Designing a nanobody against a bacterial PIN domain protein

The target is a bacterial PIN domain protein: MKILVDANIALDVLLQRQSFYVSATKVLGLSKGGIELFISASTITDIYYIVRRGLKSKETAIALLKNLLTSVDIAAVTGSEIRQAIDLEWSDFEDAVQYATGENIAVDYIVTRNTSDYTSAALPVVTPDELLGIIISNA

The starting nanobody, numbered sequentially like the target, is: EVQLVESGGGLVQAGGSLRLFCAASGFTIRDYVTAWLRQAPGKRREWVALINPDDSISYADSVKDRFTISRDNAKNTVSLQMNSLKPEDTAIYFCAREESPGNALWGQGTQVTVSS

Predicted complex (target, then binder):
Amino acid sequence: MKILVDANIALDVLLQRQSFYVSATKVLGLSKGGIELFISASTITDIYYIVRRGLKSKETAIALLKNLLTSVDIAAVTGSEIRQAIDLEWSDFEDAVQYATGENIAVDYIVTRNTSDYTSAALPVVTPDELLGIIISNA
Amino acid sequence: EVQLVESGGGLVQAGGSLRLFCAASGFTIRDYVTAWLRQAPGKRREWVALINPDDSISYADSVKDRFTISRDNAKNTVSLQMNSLKPEDTAIYFCAREESPGNALWGQGTQVTVSS
């Protein structure tokens, strides 16, 4: 099973965001059960920026990214994904890039807190709890 | 030693209500993600509701606003209140706890039958 993880799921863990931390931590923990987790390369740069600003330390931001990457792999974002995203003409271009990335590596799910951001997606888009429910149901 | 036991299943008419219970032994139920799942005849098993250790709750769309999951930490139980039951809700209902990533501890299941 391959899963593309949205930036906010990673940020919920790295920034210990109240109300979201437990579910997001369970999602990232799925890697220990043989589930392949991916974050797109463009999302990794966004995570760095947000964490560095939030914690006011680039050393801490790098350390947290290194730890994140023990649980997730980086999905490439190339000219191919950008061209596909342009052709999709979604109102949110960054979401279209994430969708194209997920399609090109054949993910089974995209996990995000805001599934409405992907209403035009053919790929299944689920919340952390929906994903956990699906994983439990298949166990 | 570590066990989940479901109870409260039965026969009920459409529009009726039923309450299911999941009793945990050998562990503290509050420390885990606990889910209710169901399997109808000839269908794959599907999750219907879950409760997290931080008390956050999620429902599948098909049962939202009709089913309520709750946890009683003192009794070490999770329950599922099912209202406005439909024939489509007929299934074996399972309580499950996460075990390790990608694994779960299952109960034996309890049959719920909703007649039209």
């Amino acid at each position: 099973m391959k899963i593309l993880v949205d930036a906010n799921i990673a940020l919920d863990v790295l920034l210990q965001r109240q109300s979201f931390y437990v579910s997001a931590t369970k999602v990232l923990g799925l890697s220990k059960g043989g589930i392949e987790l991916f974050i797109s390369a463009s999302t990794i740069t966004d995570i760095y920026y947000i964490v560095r600003r939030g914690l006011k330390s680039k050393e801490t931001a790098i350390a947290l990214l290194k730890n994140l990457l023990t649980s997730v792999d980086i999905a490439a974002v190339t000219g191919s994904e950008i061209r596909q995203a342009i052709d999709l003409e979604w109102s949110d271009f960054e979401d279209a890039v994430q969708y194209a990335t997920g399609e090109n590596i054949a993910v089974d799910y995209i996990v995000t807190r805001n599934t409405s951001d992907y209403t035009s997606a053919a790929l299944p888009v689920v919340t952390p709890d929906e994903l956990l429910g699906i994983i439990i149901s298949n166990a | 030693e570590v066990q989940l036991v479901e109870s409260g299943g039965g026969l009920v008419q459409a529009g009726g209500s039923l309450r299911l219970f999941c009793a945990a032994s050998g562990f503290t139920i509050r420390d885990y993600v606990t889910a209710w799942l169901r399997q109808a005849p000839g269908k794959r098993r599907e999750w219907v509701a879950l409760i997290n250790p931080d008390d956050s709750i999620s429902y599948a769309d098909s049962v939202k606003d009709r089913f309520t999951i709750s946890r009683d930490n003192a009794k070490n139980t999770v329950s599922l209140q099912m209202n406005s039951l439909k024939p489509e809700d007929t299934a074996i209902y399972f309580c499950a706890r996460e075990e390790s990533p990608g694994n779960a501890l299952w109960g034996q299941g309890t049959q719920v039958t909703v007649s039209s």

All structures and effects described here are computed predictions, and none has been confirmed by experiment.

1. Problem: Does Arg30Ser + Pro53Glu + Ser58Thr in the binder favour or disfavour predicted binding? Solution: It does neither, and the starting design remains the running best. In CDR2, Glu53 forms a salt bridge with target Lys26, where proline only grazes target Val22, but binder Glu98 stops packing against that lysine. The two changes may offset each other. Thr58 keeps serine's hydroxyl and its hydrogen bond to target Asp129, while CDR1 position 30 makes no lasting contact either way.

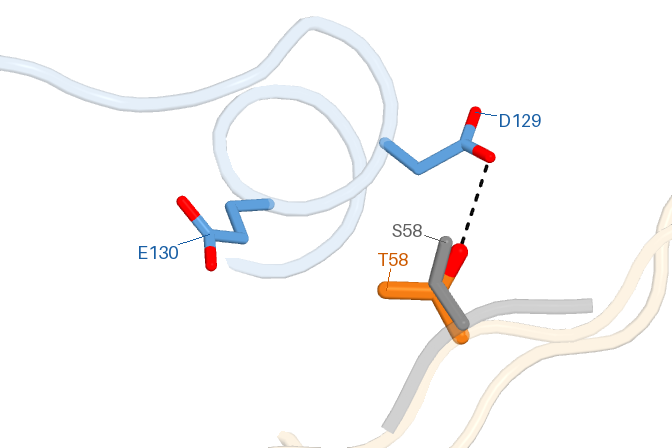
Ser58Thr beside target Asp129 and Glu130, with the old side chain gray, the new one orange and target residues blue. These views use one predicted model apiece and draw its polar contacts as dashes; a bond that most other predictions lack is treated as absent in the text.

2. Problem: Is the Asp54Gly + Ser56Gly variant worth synthesizing for tighter binding? Solution: No, it is predicted to bind worse than the running best. In CDR2, position 54 loses its packing against target Val22, and position 56 shifts from brushing target Ser23 to brushing Asp129. Binder Leu50 gains contact with target Leu132, but two glycines remove side chains and may leave the loop too flexible.

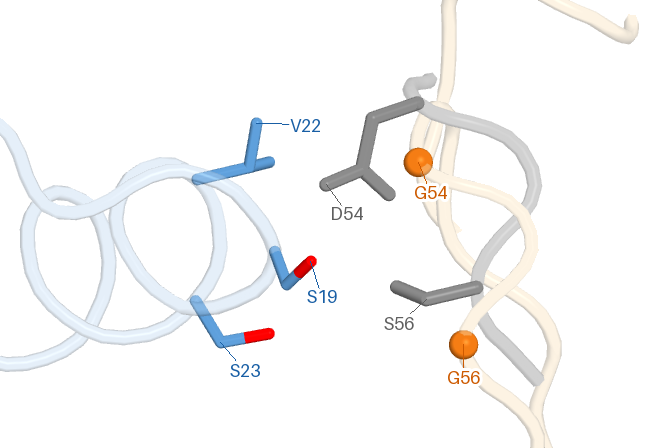
Asp54Gly + Ser56Gly near target Ser19, Val22 and Ser23.

3. Problem: What is the predicted binding verdict on Ala96Met? Solution: Strongly unfavourable, with no reliable bound arrangement emerging. Binder Ala96, at the base of CDR3, lightly touches Ile136 on the target's C-terminal helix. Methionine suits a hydrophobic neighbour chemically, so the likely trouble is that it is too long for the space.

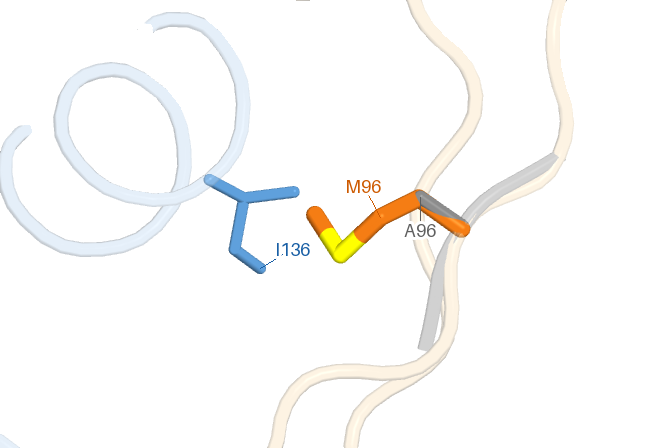
Ala96Met overlaid on the earlier design's pose, beside target Ile136.

4. Problem: Say we engineer Ser58Tyr into the binder. Is a gain, a loss or no real change in binding expected? Solution: A large loss, and the complex can no longer be modelled with confidence. Ser58 in CDR2 sits against target Asp129 and hydrogen-bonds to it. Tyrosine also has a hydroxyl, but carries it on the far end of a bulky ring that probably cannot fit so close.

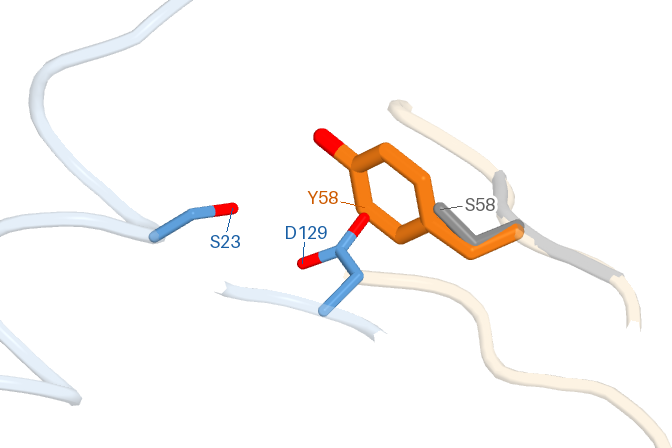
Ser58Tyr overlaid on the earlier design's pose, near target Ser23 and Asp129.

5. Problem: How does Ser56Tyr + Gly102Val affect predicted binding? Solution: It strongly disfavours binding and leaves the binder's placement uncertain. In the running best, Ser56 in CDR2 just reaches target Ser23, and Gly102 in CDR3 skims target Leu30, Ile135 and Ala139. Both edits add bulk, and valine also restricts the backbone. Crowding or loop strain is plausible, though either edit could be responsible.

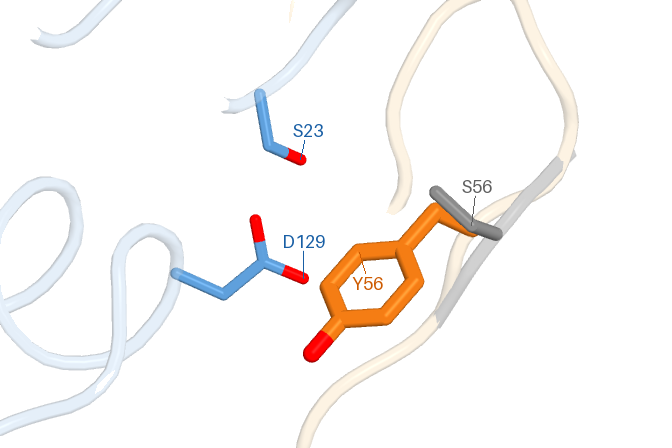
Ser56Tyr overlaid on the earlier design's pose, near target Ser23 and Asp129.

6. Problem: Is Asp54Glu + Asn103Ala + Ala104Arg worth making if the goal is tighter binding? Solution: No, it is predicted to bind far worse, with no dependable model of the complex. Before the edits, binder Asp54 rests on target Val22. In CDR3, Asn103 and Ala104 graze target Ala139, and Ala104 also reaches Ile136. A long, charged arginine seems a poor match for that nonpolar spot, but its effect cannot be separated from the other edits.

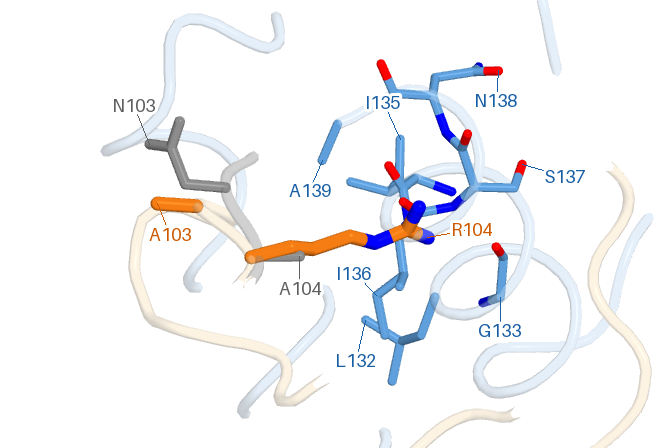
Asn103Ala + Ala104Arg overlaid on the earlier design's pose, along the target stretch from Leu132 to Ala139.

7. Problem: What is the verdict on Asp54Leu + Ser58Asn? Solution: Unfavourable, with much weaker binding predicted and no trustworthy placement. Leucine might seem a good replacement for binder Asp54 against target Val22, and asparagine could in principle inherit Ser58's hydrogen bond to target Asp129. Both alter the shape of CDR2, but the old contacts do not reveal why the pair fares so poorly.

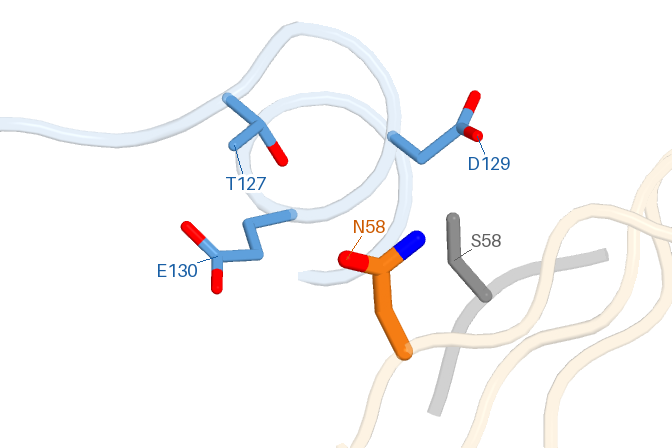
Ser58Asn near target Thr127, Asp129 and Glu130.

8. Problem: Say we introduce Val33Phe + Ser58Thr + Glu98Tyr. Gain, loss or no real change? Solution: A predicted gain, and the variant becomes the running best. In CDR1, Val33 lies against target Lys26, whereas Phe33 reaches Asp129, Leu132 and Ile136. In CDR3, Tyr98 gives up glutamate's salt bridge to Lys26 but packs against both that lysine and Ile136. Thr58 loses the hydrogen bond to Asp129 and only brushes it and Glu130. Elsewhere, binder Trp47 and Glu99 gain backbone hydrogen bonds with target Ser137 and Lys26 respectively, and binder Leu50 meets target Gly133. Binder Asp61 is no longer close to the like-charged target Glu130, while binder Ala35 and Asp54 lose their packing. Aromatic cover over the hydrophobic helix face probably outweighs the losses, though no single edit can take the credit.

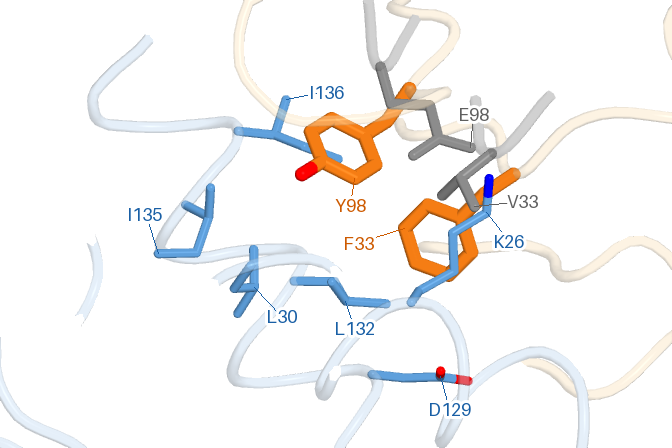
Val33Phe + Glu98Tyr among target Lys26, Leu30, Asp129, Leu132, Ile135 and Ile136.

9. Problem: Does Phe33Trp + Asp54His favour or disfavour binding in the prediction? Solution: It disfavours binding. Binder Trp33 keeps target Asp129 and Leu132 and spreads to Val22, Ser23 and Lys26, but leaves Ile136. His54 settles on Val22, where aspartate only skims Ser19 and Phe20. Meanwhile, binder Asn52 loses its hydrogen bonds to target Ser23 and Asp129, and Leu50 loses Asp129. The larger rings may be displacing useful contacts as they make new ones.

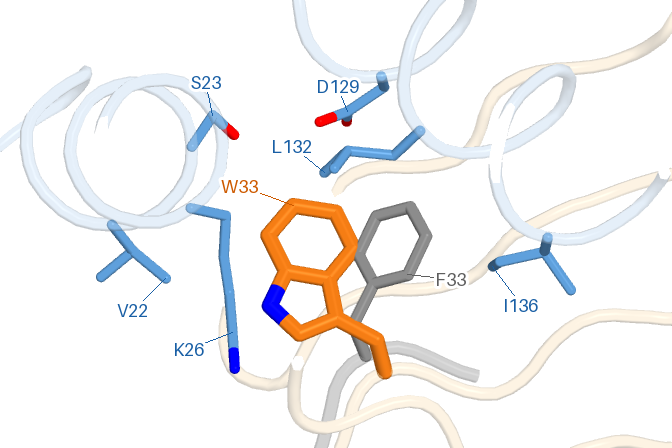
Phe33Trp among target Val22, Ser23, Lys26, Asp129, Leu132 and Ile136.

10. Problem: Is the Thr34Ile + Ala96Val variant worth synthesizing? Solution: Yes, it is predicted to bind better and becomes the running best. Binder Val96 sits firmly against target Ile136, which alanine hardly reaches, although framework Arg45 loses its hydrogen bond to the backbone of target Ser137. Compact valine plausibly fills a gap too small for methionine. Position 34 in CDR1 has no lasting target contact before or after, but isoleucine could contribute indirectly.

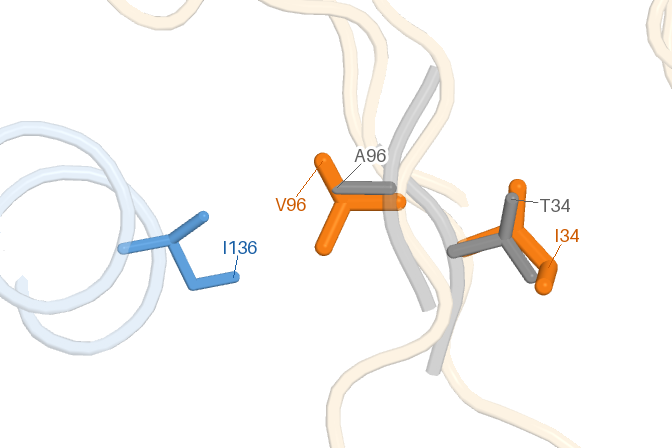
Thr34Ile + Ala96Val, with target Ile136.

11. Problem: What is the binding verdict on Leu50Lys + Val96Phe? Solution: Strongly unfavourable in the prediction, which finds no convincing bound arrangement. In the running best, Leu50 in CDR2 lies against target Asp129 and Gly133, and Val96 against Ile136. Lysine could pair with nearby acids, but may instead bury a charge against the helix. Phenylalanine may overfill position 96, as methionine seems to. Either could explain the loss.

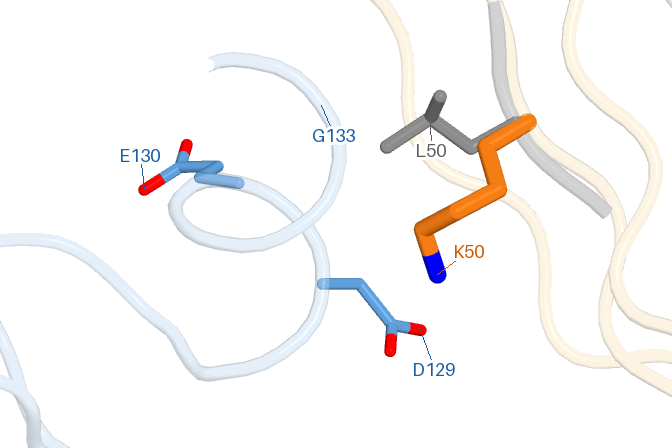
Leu50Lys overlaid on the earlier design's pose, near target Asp129, Glu130 and Gly133.

12. Problem: Say we put Gly102Arg into the binder. Gain, loss or no real change? Solution: A predicted loss. Gly102 in CDR3 has no persistent target contact in the running best, and arginine adds only a glancing one with target Lys32. Like charges may repel here. Since the variant with valine at this position also loses, the loop may depend on glycine's backbone freedom.

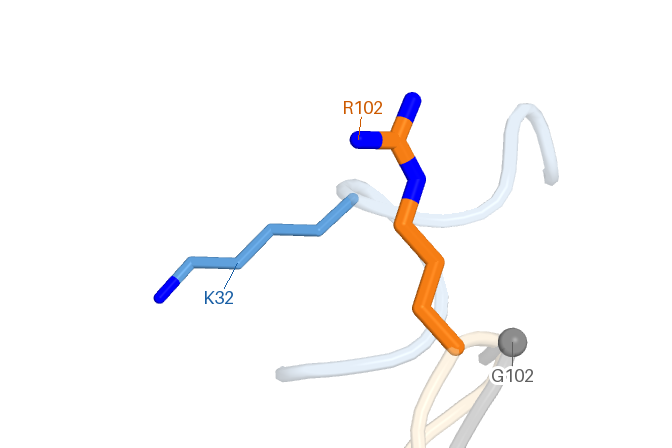
Gly102Arg beside target Lys32.

13. Problem: Does Phe33Asn favour or disfavour predicted binding? Solution: It strongly disfavours binding. Binder Asn33 touches and hydrogen-bonds to target Lys26 but abandons Asp129, Leu132 and Ile136. Binder Thr58 moves onto Asp129, yet Leu50 loses target Gly133, and the hydrogen bonds from binder Asn52 to target Ser23 and from binder Glu99 to target Lys26 disappear. This lone edit suggests that a small polar group cannot replace the ring's hydrophobic packing.

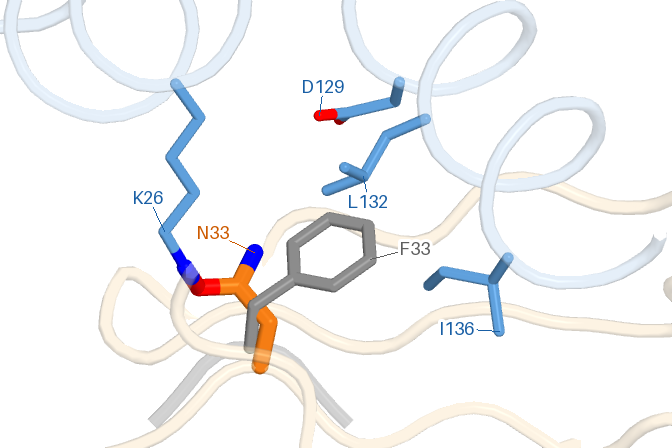
Phe33Asn near target Lys26, Asp129, Leu132 and Ile136.

14. Problem: Is Pro53Glu worth making on its own for tighter binding? Solution: Yes, binding is predicted to improve, and this becomes the running best. Binder Pro53 has no stable target contact, whereas Glu53 lies against target Val22 and forms a salt bridge with Lys26. Nearby, binder Asn52, Asp54 and Thr58 gain packing with target Asp129, Ser19 and Glu130 respectively. The same edit is part of the neutral first variant, where Glu98 already offers Lys26 an acid. With Tyr98 in place, the lysine may have more use for a new partner.

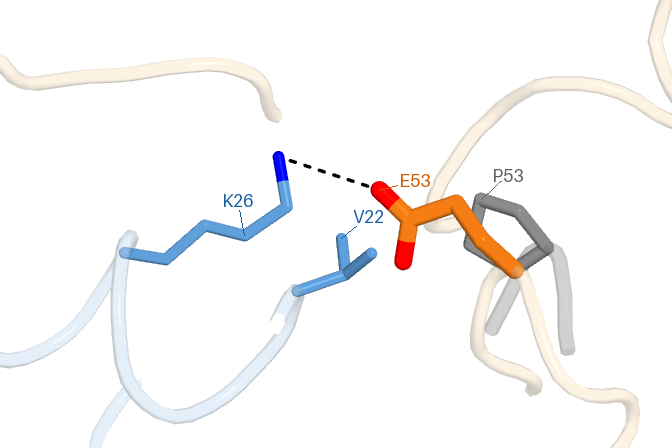
Pro53Glu beside target Val22 and Lys26.

15. Problem: What is the verdict on Phe33Val + Asp54Tyr + Asn103Leu? Solution: Unfavourable, with much weaker binding predicted. Binder Val33 retreats from target Asp129, Leu132 and Ile136 to Lys26. Tyr54 rests on Val22 instead of Ser19, and position 103 stays clear of the target. Binder Trp47 and Asn52 lose their hydrogen bonds with target Ser137 and Asp129, and Leu50 leaves Gly133. Losing the ring is the likeliest cause, given Phe33Asn, though the other edits may contribute.

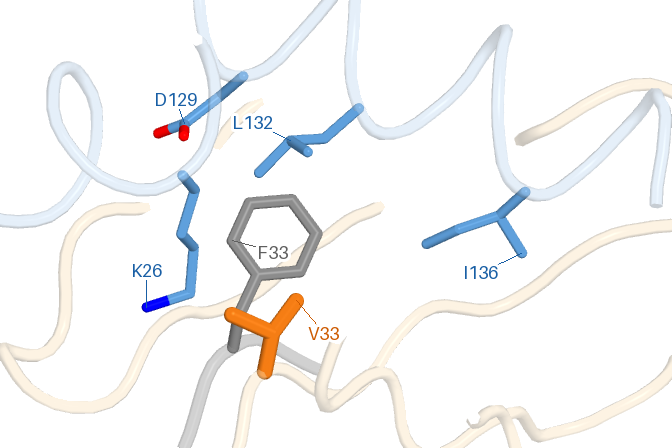
Phe33Val near target Lys26, Asp129, Leu132 and Ile136.

The overall best is variant 14, which carries Val33Phe + Thr34Ile + Pro53Glu + Ser58Thr + Ala96Val + Glu98Tyr. Its interface is modelled with confidence, and it is predicted to bind far better than the starting design.

Its sequence is: EVQLVESGGGLVQAGGSLRLFCAASGFTIRDYFIAWLRQAPGKRREWVALINEDDSITYADSVKDRFTISRDNAKNTVSLQMNSLKPEDTAIYFCVRYESPGNALWGQGTQVTVSS

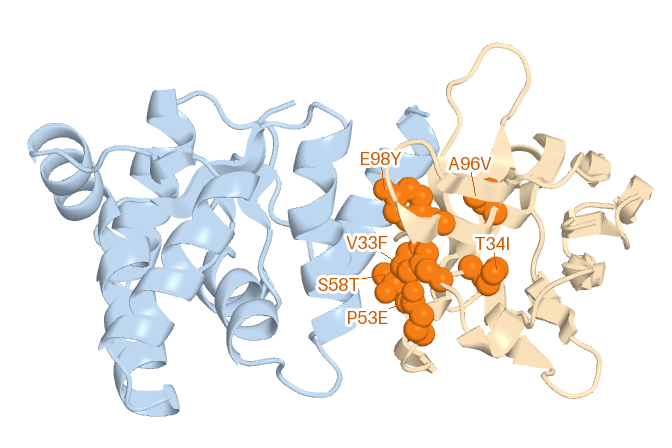
The final complex, with the target pale blue, the binder pale orange and side chains that differ from the start shown as orange spheres.

The predictions favour close hydrophobic cover of the target's C-terminal helix, especially Ile136. Binder Phe33, Val96 and Tyr98 gather there with framework Leu37 and Trp106, while Trp47 and Leu50 lie along the helix around target Gly133. Size appears to matter, with phenylalanine favoured at position 33 and a compact nonpolar side chain at 96.

Around that patch, the predictions favour specific polar partners. Binder Glu53 supplies an acid for target Lys26, Asn52 hydrogen-bonds to Ser23 and Asp129, and Arg45 reaches the backbone of Ala139. Position 58 suits a small side chain such as serine or threonine, and CDR3 does best with Gly102 next to Pro101, which rests on target Gly29, Leu30 and Gly33.

The predictions argue against small side chains at binder position 33, bulky ones at 58 or 96, and arginine at 102. Variants with Trp33, Lys50, Arg104 or replacements for Asp54 or Ser56 also fare worse, but those edits always come with others, so they are weaker warnings.